Fitting a nanobody to a helical surface of an ABM domain protein

A surface that mixes nonpolar side chains with amides and charges poses a chemical problem. A binder has to cover the nonpolar atoms closely, yet every polar group it cuts off from water needs a new partner. The site here was such a surface, a mostly helical patch on an ABM domain-containing protein from Sphingomonadales, and the binder was a nanobody. All the structures came from computer modelling, and the effects on binding were predicted from those interfaces rather than measured.

The target sequence was: MIAVIMHFRTKPDKTERFVELATQLQADVRANEPDTLHFQILRSPEDPNVFAFYETFRDRAAQKAHAQMPYHVAMSDEGWSCIDGDVDIRSFDLLGEPHVKGVHA

The starting nanobody, numbered sequentially rather than by an antibody scheme, was: QLQLVESGGGLVQAGGSLRLSCTASGSIKVMGWFRQGPGKEREFVASIKWSDGSTYYVDSVKGRFTISRDNAKNTLYLQMNSLKSEDTAVYYCAAVGARPKDKGLHWGKGTRVTVSS

Folding the sequences together gives this model.
Amino acid sequence: MIAVIMHFRTKPDKTERFVELATQLQADVRANEPDTLHFQILRSPEDPNVFAFYETFRDRAAQKAHAQMPYHVAMSDEGWSCIDGDVDIRSFDLLGEPHVKGVHA
Amino acid sequence: QLQLVESGGGLVQAGGSLRLSCTASGSIKVMGWFRQGPGKEREFVASIKWSDGSTYYVDSVKGRFTISRDNAKNTLYLQMNSLKSEDTAVYYCAAVGARPKDKGLHWGKGTRVTVSS
């Protein structure tokens, strides 16, 4: 299993549009990608224009398929246009099986 | 509502060919094909970006399947060659519309493909 952490900043005038795009992508991934085990957009509590994606995939094939999904392809150009400067992307292997405890509202 | 209508499914012998079609009722950003085999999750097969024709394929169909579009007919195609029994599935057309009201992934009802040995 593979983890990817993507960390970046949005252009201030594009941040709300980026949130719309990213939350739609998150919903589409969760509904359509059984081999994308986690997919979560994160926002910095200290800077409203700083974000991260937390992503985990069963394998490299799942990671590749995620990038090719119609909803990902459809939003990609506009999503990138919202980003200010460089993106920090780091990949990791999971050590052992993931463990998630339930969260109830 | 963005409407998608598939056709072209059927029974075909292994090694054979079949062509699927899907006509969309509105403006398209991206269209693609998914499939669901017996007892399996729905999986991505191929997609095409409507604006420039860029194509994407799952590795298991590369070299055998070709996705294409006809902008004038607002129609998506999947040419399936060298069919194998593991290609047996219900094939679903899927699209992301070009208008904000058609965002998210829209689905056709599916067309059944059965590959016999």

In the starting model, the binder's Val30, Phe34, Phe44, Val96 and Leu105 gathered around the target's Pro70, variously reaching its neighbors Met69, Tyr71, Val73 and Ala74. Binder Ser47 formed a hydrogen bond with the backbone of target Gln68, while binder Lys49 and Asp59 made salt bridges to target Asp77 and Lys64, respectively. Each mutant was built on the current lead, meaning the best design up to that point.

The first mutant combined K29Y, in the binder's CDR1 loop, with L105F, in CDR3. Lys29 had rested against target Ala74, and Leu105 against target Pro70 and Tyr71. The pair was predicted to be strongly deleterious. No reliable bound arrangement emerged, so there were no new contacts to inspect. One or both aromatic rings may have been too bulky.

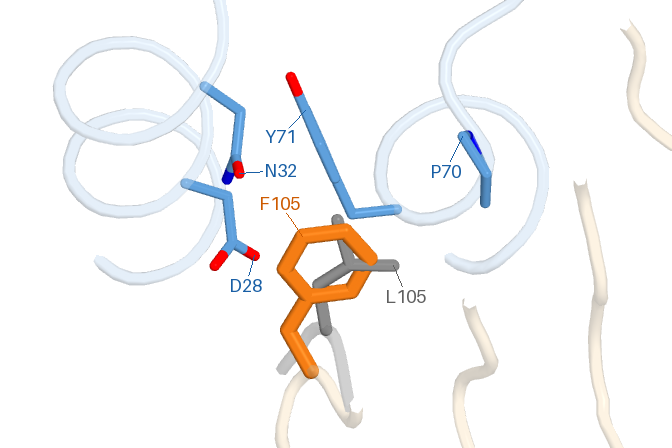
L105F laid onto the earlier design's pose, with the old side chain in gray, the new one in orange, and target Asp28, Asn32, Pro70 and Tyr71 in blue. Only one of the repeated predictions is pictured each time, with dashes for its possible hydrogen bonds; the text follows the consensus of the predictions, so the two can differ.

Next, K29E and L105I reversed the charge beside target Ala74 and swapped the leucine on Pro70 and Tyr71 for its isomer. This mutant was predicted to bind more weakly. Both new residues kept the same partners, so the contacts did not explain the loss. Either the charge or the shifted branch point could have been responsible.

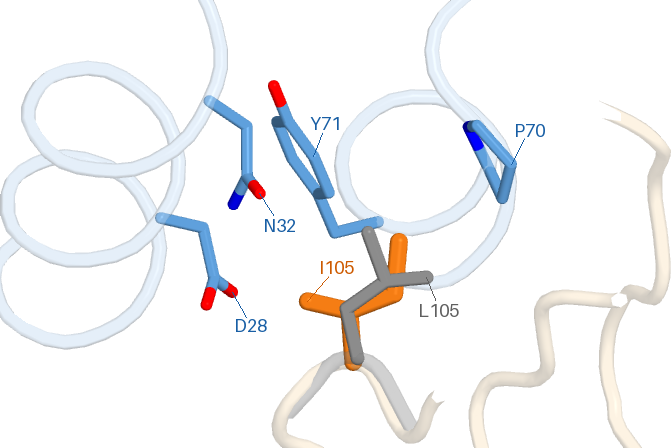
L105I beside target Asp28, Asn32, Pro70 and Tyr71.

K103T replaced a CDR3 lysine that only grazed target Gln24. The change was predicted to be neutral and was not kept. Threonine grazed the same residue, suggesting that neither the length nor the charge of the lysine contributed much in this design.

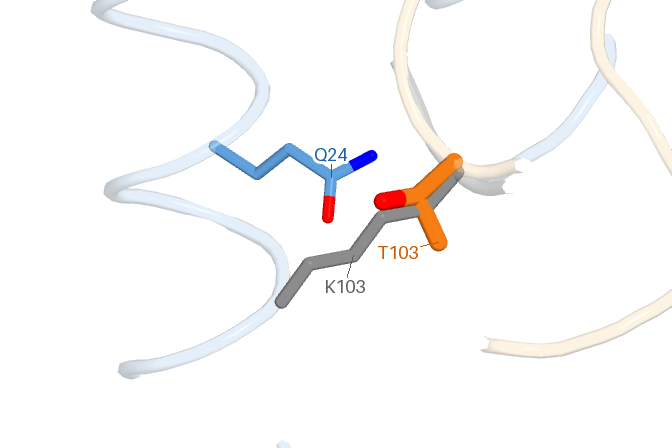
K103T beside target Gln24.

G104L and L105Y altered adjacent CDR3 positions. Gly104 had brushed target Gln24 and Asp28, while Leu105 lay on Pro70 and Tyr71. The result was computed to be highly unfavorable, and the nanobody could not be placed with confidence. Added bulk may have crowded the target's helices, or the loop may have needed glycine's backbone freedom.

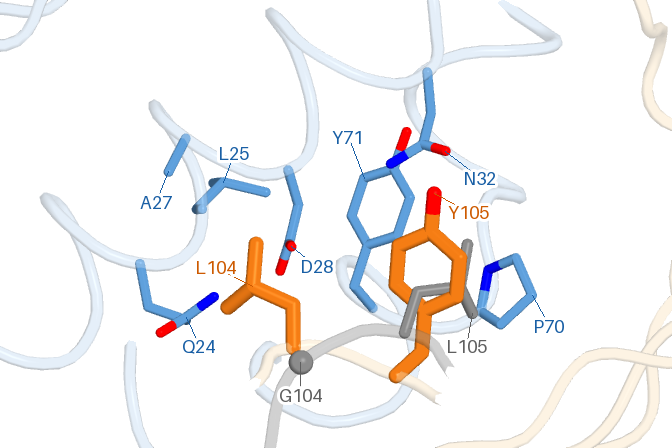
G104L and L105Y laid onto the earlier design's pose, among target residues including Gln24, Asp28, Pro70 and Tyr71.

S47I came together with L105V. Binder Ser47, just ahead of CDR2, had supplied the hydrogen bond to the backbone of target Gln68, and Leu105 had covered Pro70 and Tyr71. Much weaker binding was predicted, with no dependable model of the complex. Isoleucine has no hydroxyl for that bond, and valine has less reach than leucine, so either change could have done the damage.

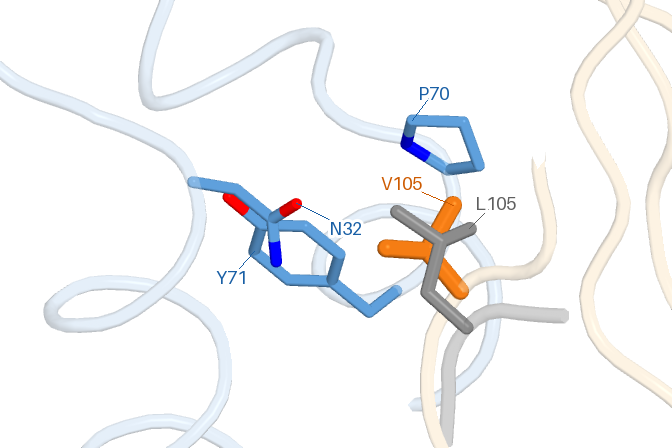
L105V with target Asn32, Pro70 and Tyr71.

V30K changed the CDR1 valine that nestled against target Pro70, Val73 and Ala74. On its own it was predicted to be severely deleterious, leaving the binding geometry uncertain. Those partners were all nonpolar, and a long, charged lysine would probably have had to shed water there with nothing to compensate it.

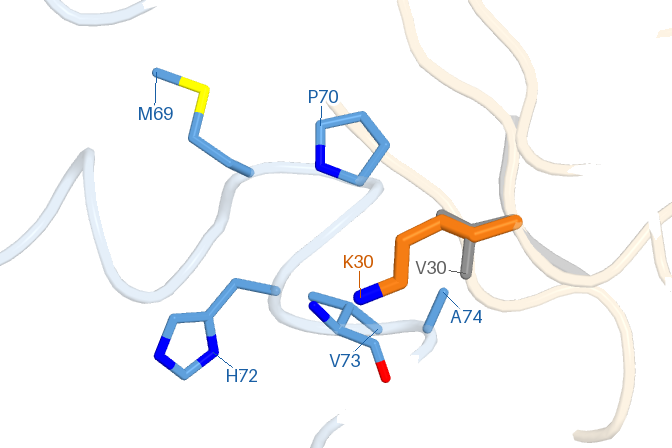
V30K laid onto the earlier design's pose, with target Met69, Pro70, His72, Val73 and Ala74.

With V96S, serine replaced a valine near the start of CDR3 that had been in contact with target Pro70, Tyr71 and Ala74. This was computed to be very unfavorable, and no convincing complex was found. The smaller, polar side chain likely left a gap over the nonpolar patch and put a hydroxyl in poor surroundings.

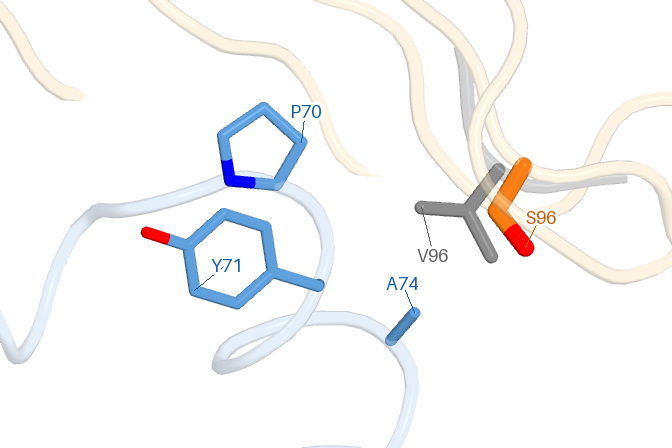
V96S laid onto the earlier design's pose, with target Pro70, Tyr71 and Ala74.

L105E exchanged the leucine on target Pro70 and Tyr71 for glutamate, with no accompanying change. The mutant was predicted to bind far more weakly and had no well-defined bound position. Here the loss could be assigned to position 105 itself. A carboxylate would be expected to cover those rings poorly, and the nearby target Asp28 may also have repelled it.

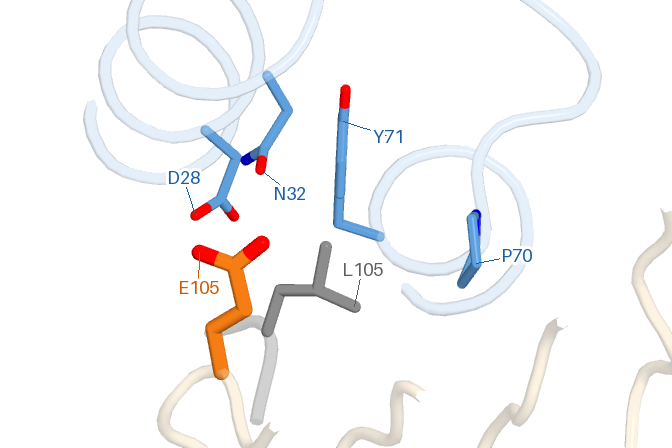
L105E laid onto the earlier design's pose, with target Asp28, Asn32, Pro70 and Tyr71.

Y56G removed the side chain of a binder tyrosine just beyond CDR2, which had leaned on target Gln68 and Val73. The change was predicted to be beneficial, and this mutant became the current lead. Glycine made only glancing contact with Gln68, but elsewhere binder Lys62 was no longer close to target Lys64. Removing the ring may have let the nanobody settle differently and eased the repulsion between those positive charges. A side chain can evidently touch the target and still cost more than it contributes.

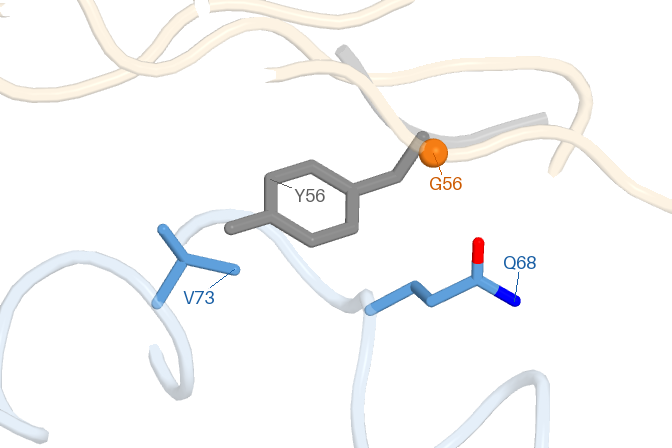
Y56G with target Gln68 and Val73.

On that background, G56L put leucine in place of the glycine that skimmed target Gln68. It was computed to be unfavorable. Leucine scarcely reached Gln68 and Val73, and binder Ser47 lost its hydrogen bond to Gln68. Binder Glu41 also parted from target Pro34, as did binder Phe44 from target Met69. As with tyrosine, bulk at this position seemed to interfere with how the rest of the nanobody sat.

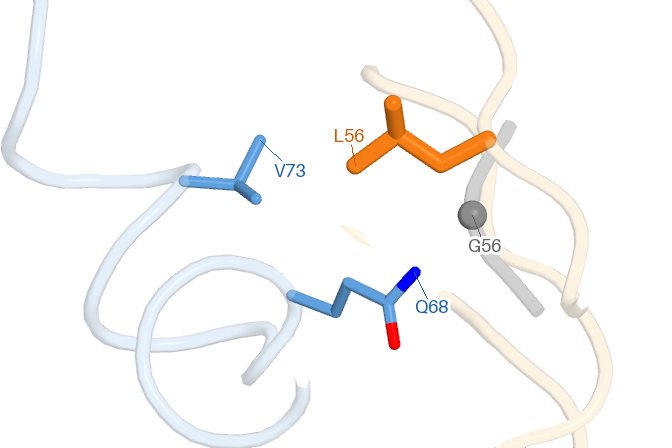
G56L with target Gln68 and Val73.

G32L added a side chain on the binder strand following CDR1, where Gly32 had been just within reach of target Pro70. The prediction was strongly deleterious, and the model offered no trustworthy contacts. The glycine probably left room for the proline among the binder's larger side chains, and leucine would have filled that room.

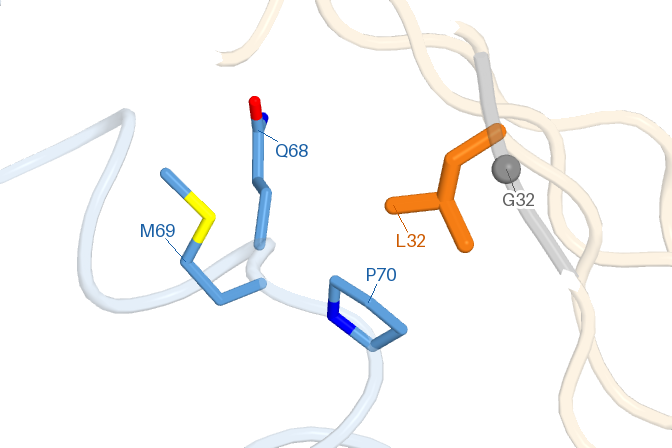
G32L with target Gln68, Met69 and Pro70.

T55S trimmed a methyl group from a threonine at the end of CDR2 that had no consistent contact with the target. Its effect was predicted to be neutral, so the current lead kept threonine. Serine found no lasting partner either, as might be expected for a conservative change outside the contact surface.

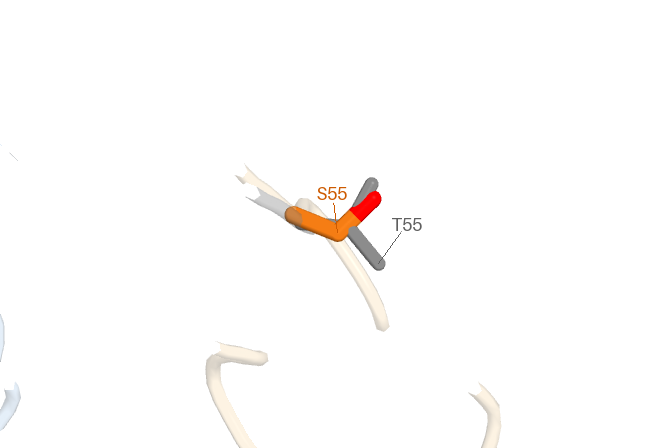
T55S, with no target residue near enough to be drawn.

G56Q and L105W enlarged both the glycine near target Gln68 and the leucine against Pro70 and Tyr71. Together they were computed to be highly unfavorable, yielding no credible bound structure. Crowding was plausible at either position, and this mutant could not separate the two.

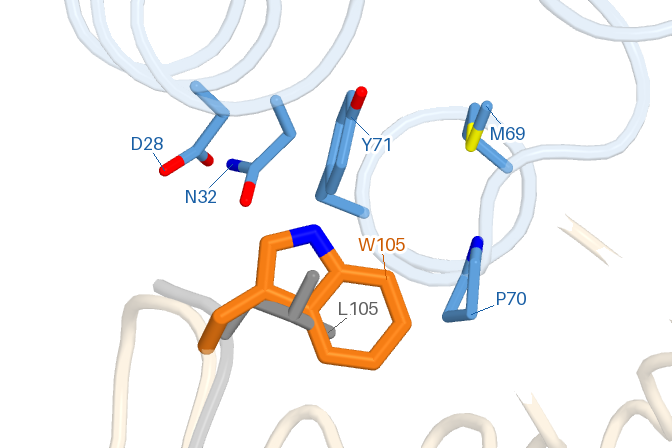
L105W laid onto the earlier design's pose, with target Asp28, Asn32, Met69, Pro70 and Tyr71.

T55S then appeared alongside G97S, in CDR3. Neither Thr55 nor Gly97 had been in sustained contact with the target. The mutant was predicted to bind more tightly and became the current lead, carrying both serines along with Gly56. Neither serine engaged the target consistently, so direct contacts did not account for the gain. Because T55S alone had been neutral, the comparison pointed to G97S, by itself or in concert with Ser55. Serine is less flexible than glycine and may have steadied the loop bearing Val96 and Leu105.

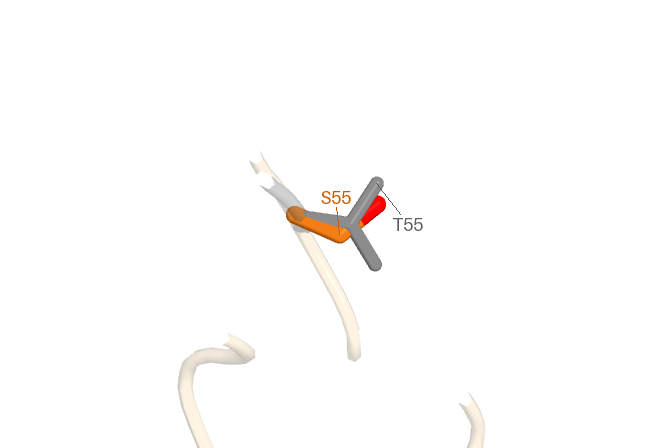
T55S in the double mutant, with no target residue close enough to show.

K29D and V30L changed neighbors in CDR1. In the current lead, Lys29 lay against target Ala74 and hydrogen-bonded to its backbone, while Val30 met Pro70, Val73 and Ala74. The combination was predicted to be severely deleterious, and the nanobody's placement became unreliable. Aspartate may have been unable to keep the hydrogen bond, or leucine may have been too large for the valine's place.

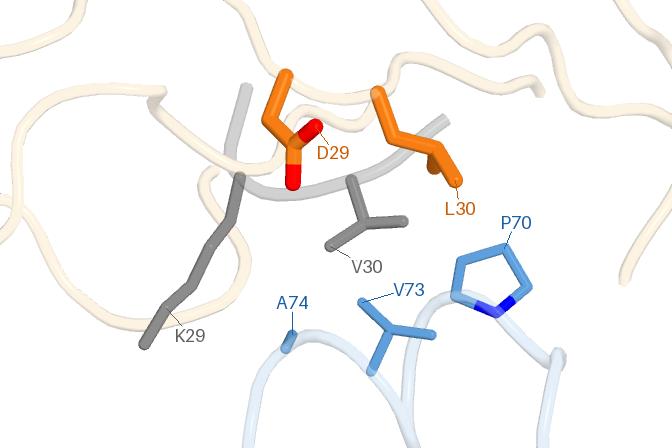
K29D and V30L with target Pro70, Val73 and Ala74.

G56P was paired with K103Y. Gly56 had lightly touched target Gln68, and Lys103 by now rested against target Gln24. Binding was predicted to be far weaker. Proline sat against Gln68 and tyrosine against Gln24, but the hydrogen bond from binder Ser47 to the Gln68 backbone disappeared, as it had with G56L. The rigid proline may have disturbed that region, although a cost from the tyrosine could not be excluded.

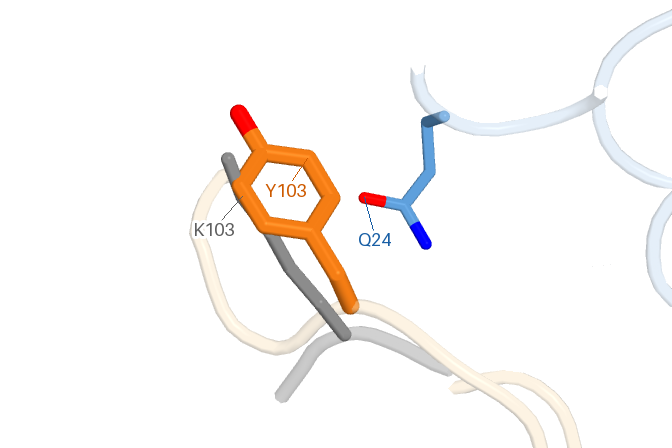
K103Y beside target Gln24.

The best design overall therefore carried T55S, Y56G and G97S. It was predicted to bind much more tightly than the starting nanobody, and its interface was modelled with confidence.

Its sequence was: QLQLVESGGGLVQAGGSLRLSCTASGSIKVMGWFRQGPGKEREFVASIKWSDGSSGYVDSVKGRFTISRDNAKNTLYLQMNSLKSEDTAVYYCAAVSARPKDKGLHWGKGTRVTVSS

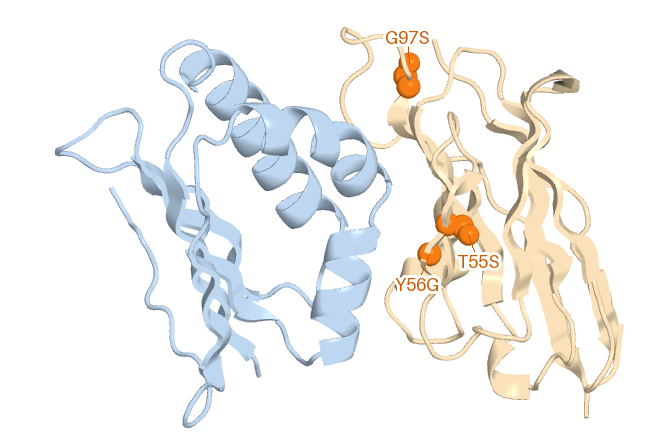
The whole final complex, with the target in pale blue, the binder in pale orange, and the side chains that differ from the start as orange spheres.

Taken together, the predictions favored a close, nonpolar fit around the target's Pro70 and its neighbors Met69, Tyr71, Val73 and Ala74. The binder's Val30, Val96 and Leu105 carried that fit with medium-sized aliphatic side chains, and a polar or charged replacement at each was enough to cause a large predicted loss. Binder Phe34 and Phe44 completed the surface but were never varied. Every mutant with an aromatic or beta-branched residue at 105 also fared worse, though always in company with another change, so leucine remained the best-supported choice.

Around that center, the favored design kept specific polar partnerships. Binder Ser47 and the backbone of binder Tyr57 hydrogen-bonded to target Gln68, and binder Lys29 to the backbone of target Ala74. Binder Lys49 and Asp59 paired with the opposite charges of target Asp77 and Lys64. The predictions also favored glycine at binder positions 32 and 56 and, apparently, serine at 97, while position 55 accepted serine or threonine. They argued against putting charge or polarity on the nonpolar patch, adding bulk where the target approached those glycines, and making changes that cost Ser47 its hydrogen bond.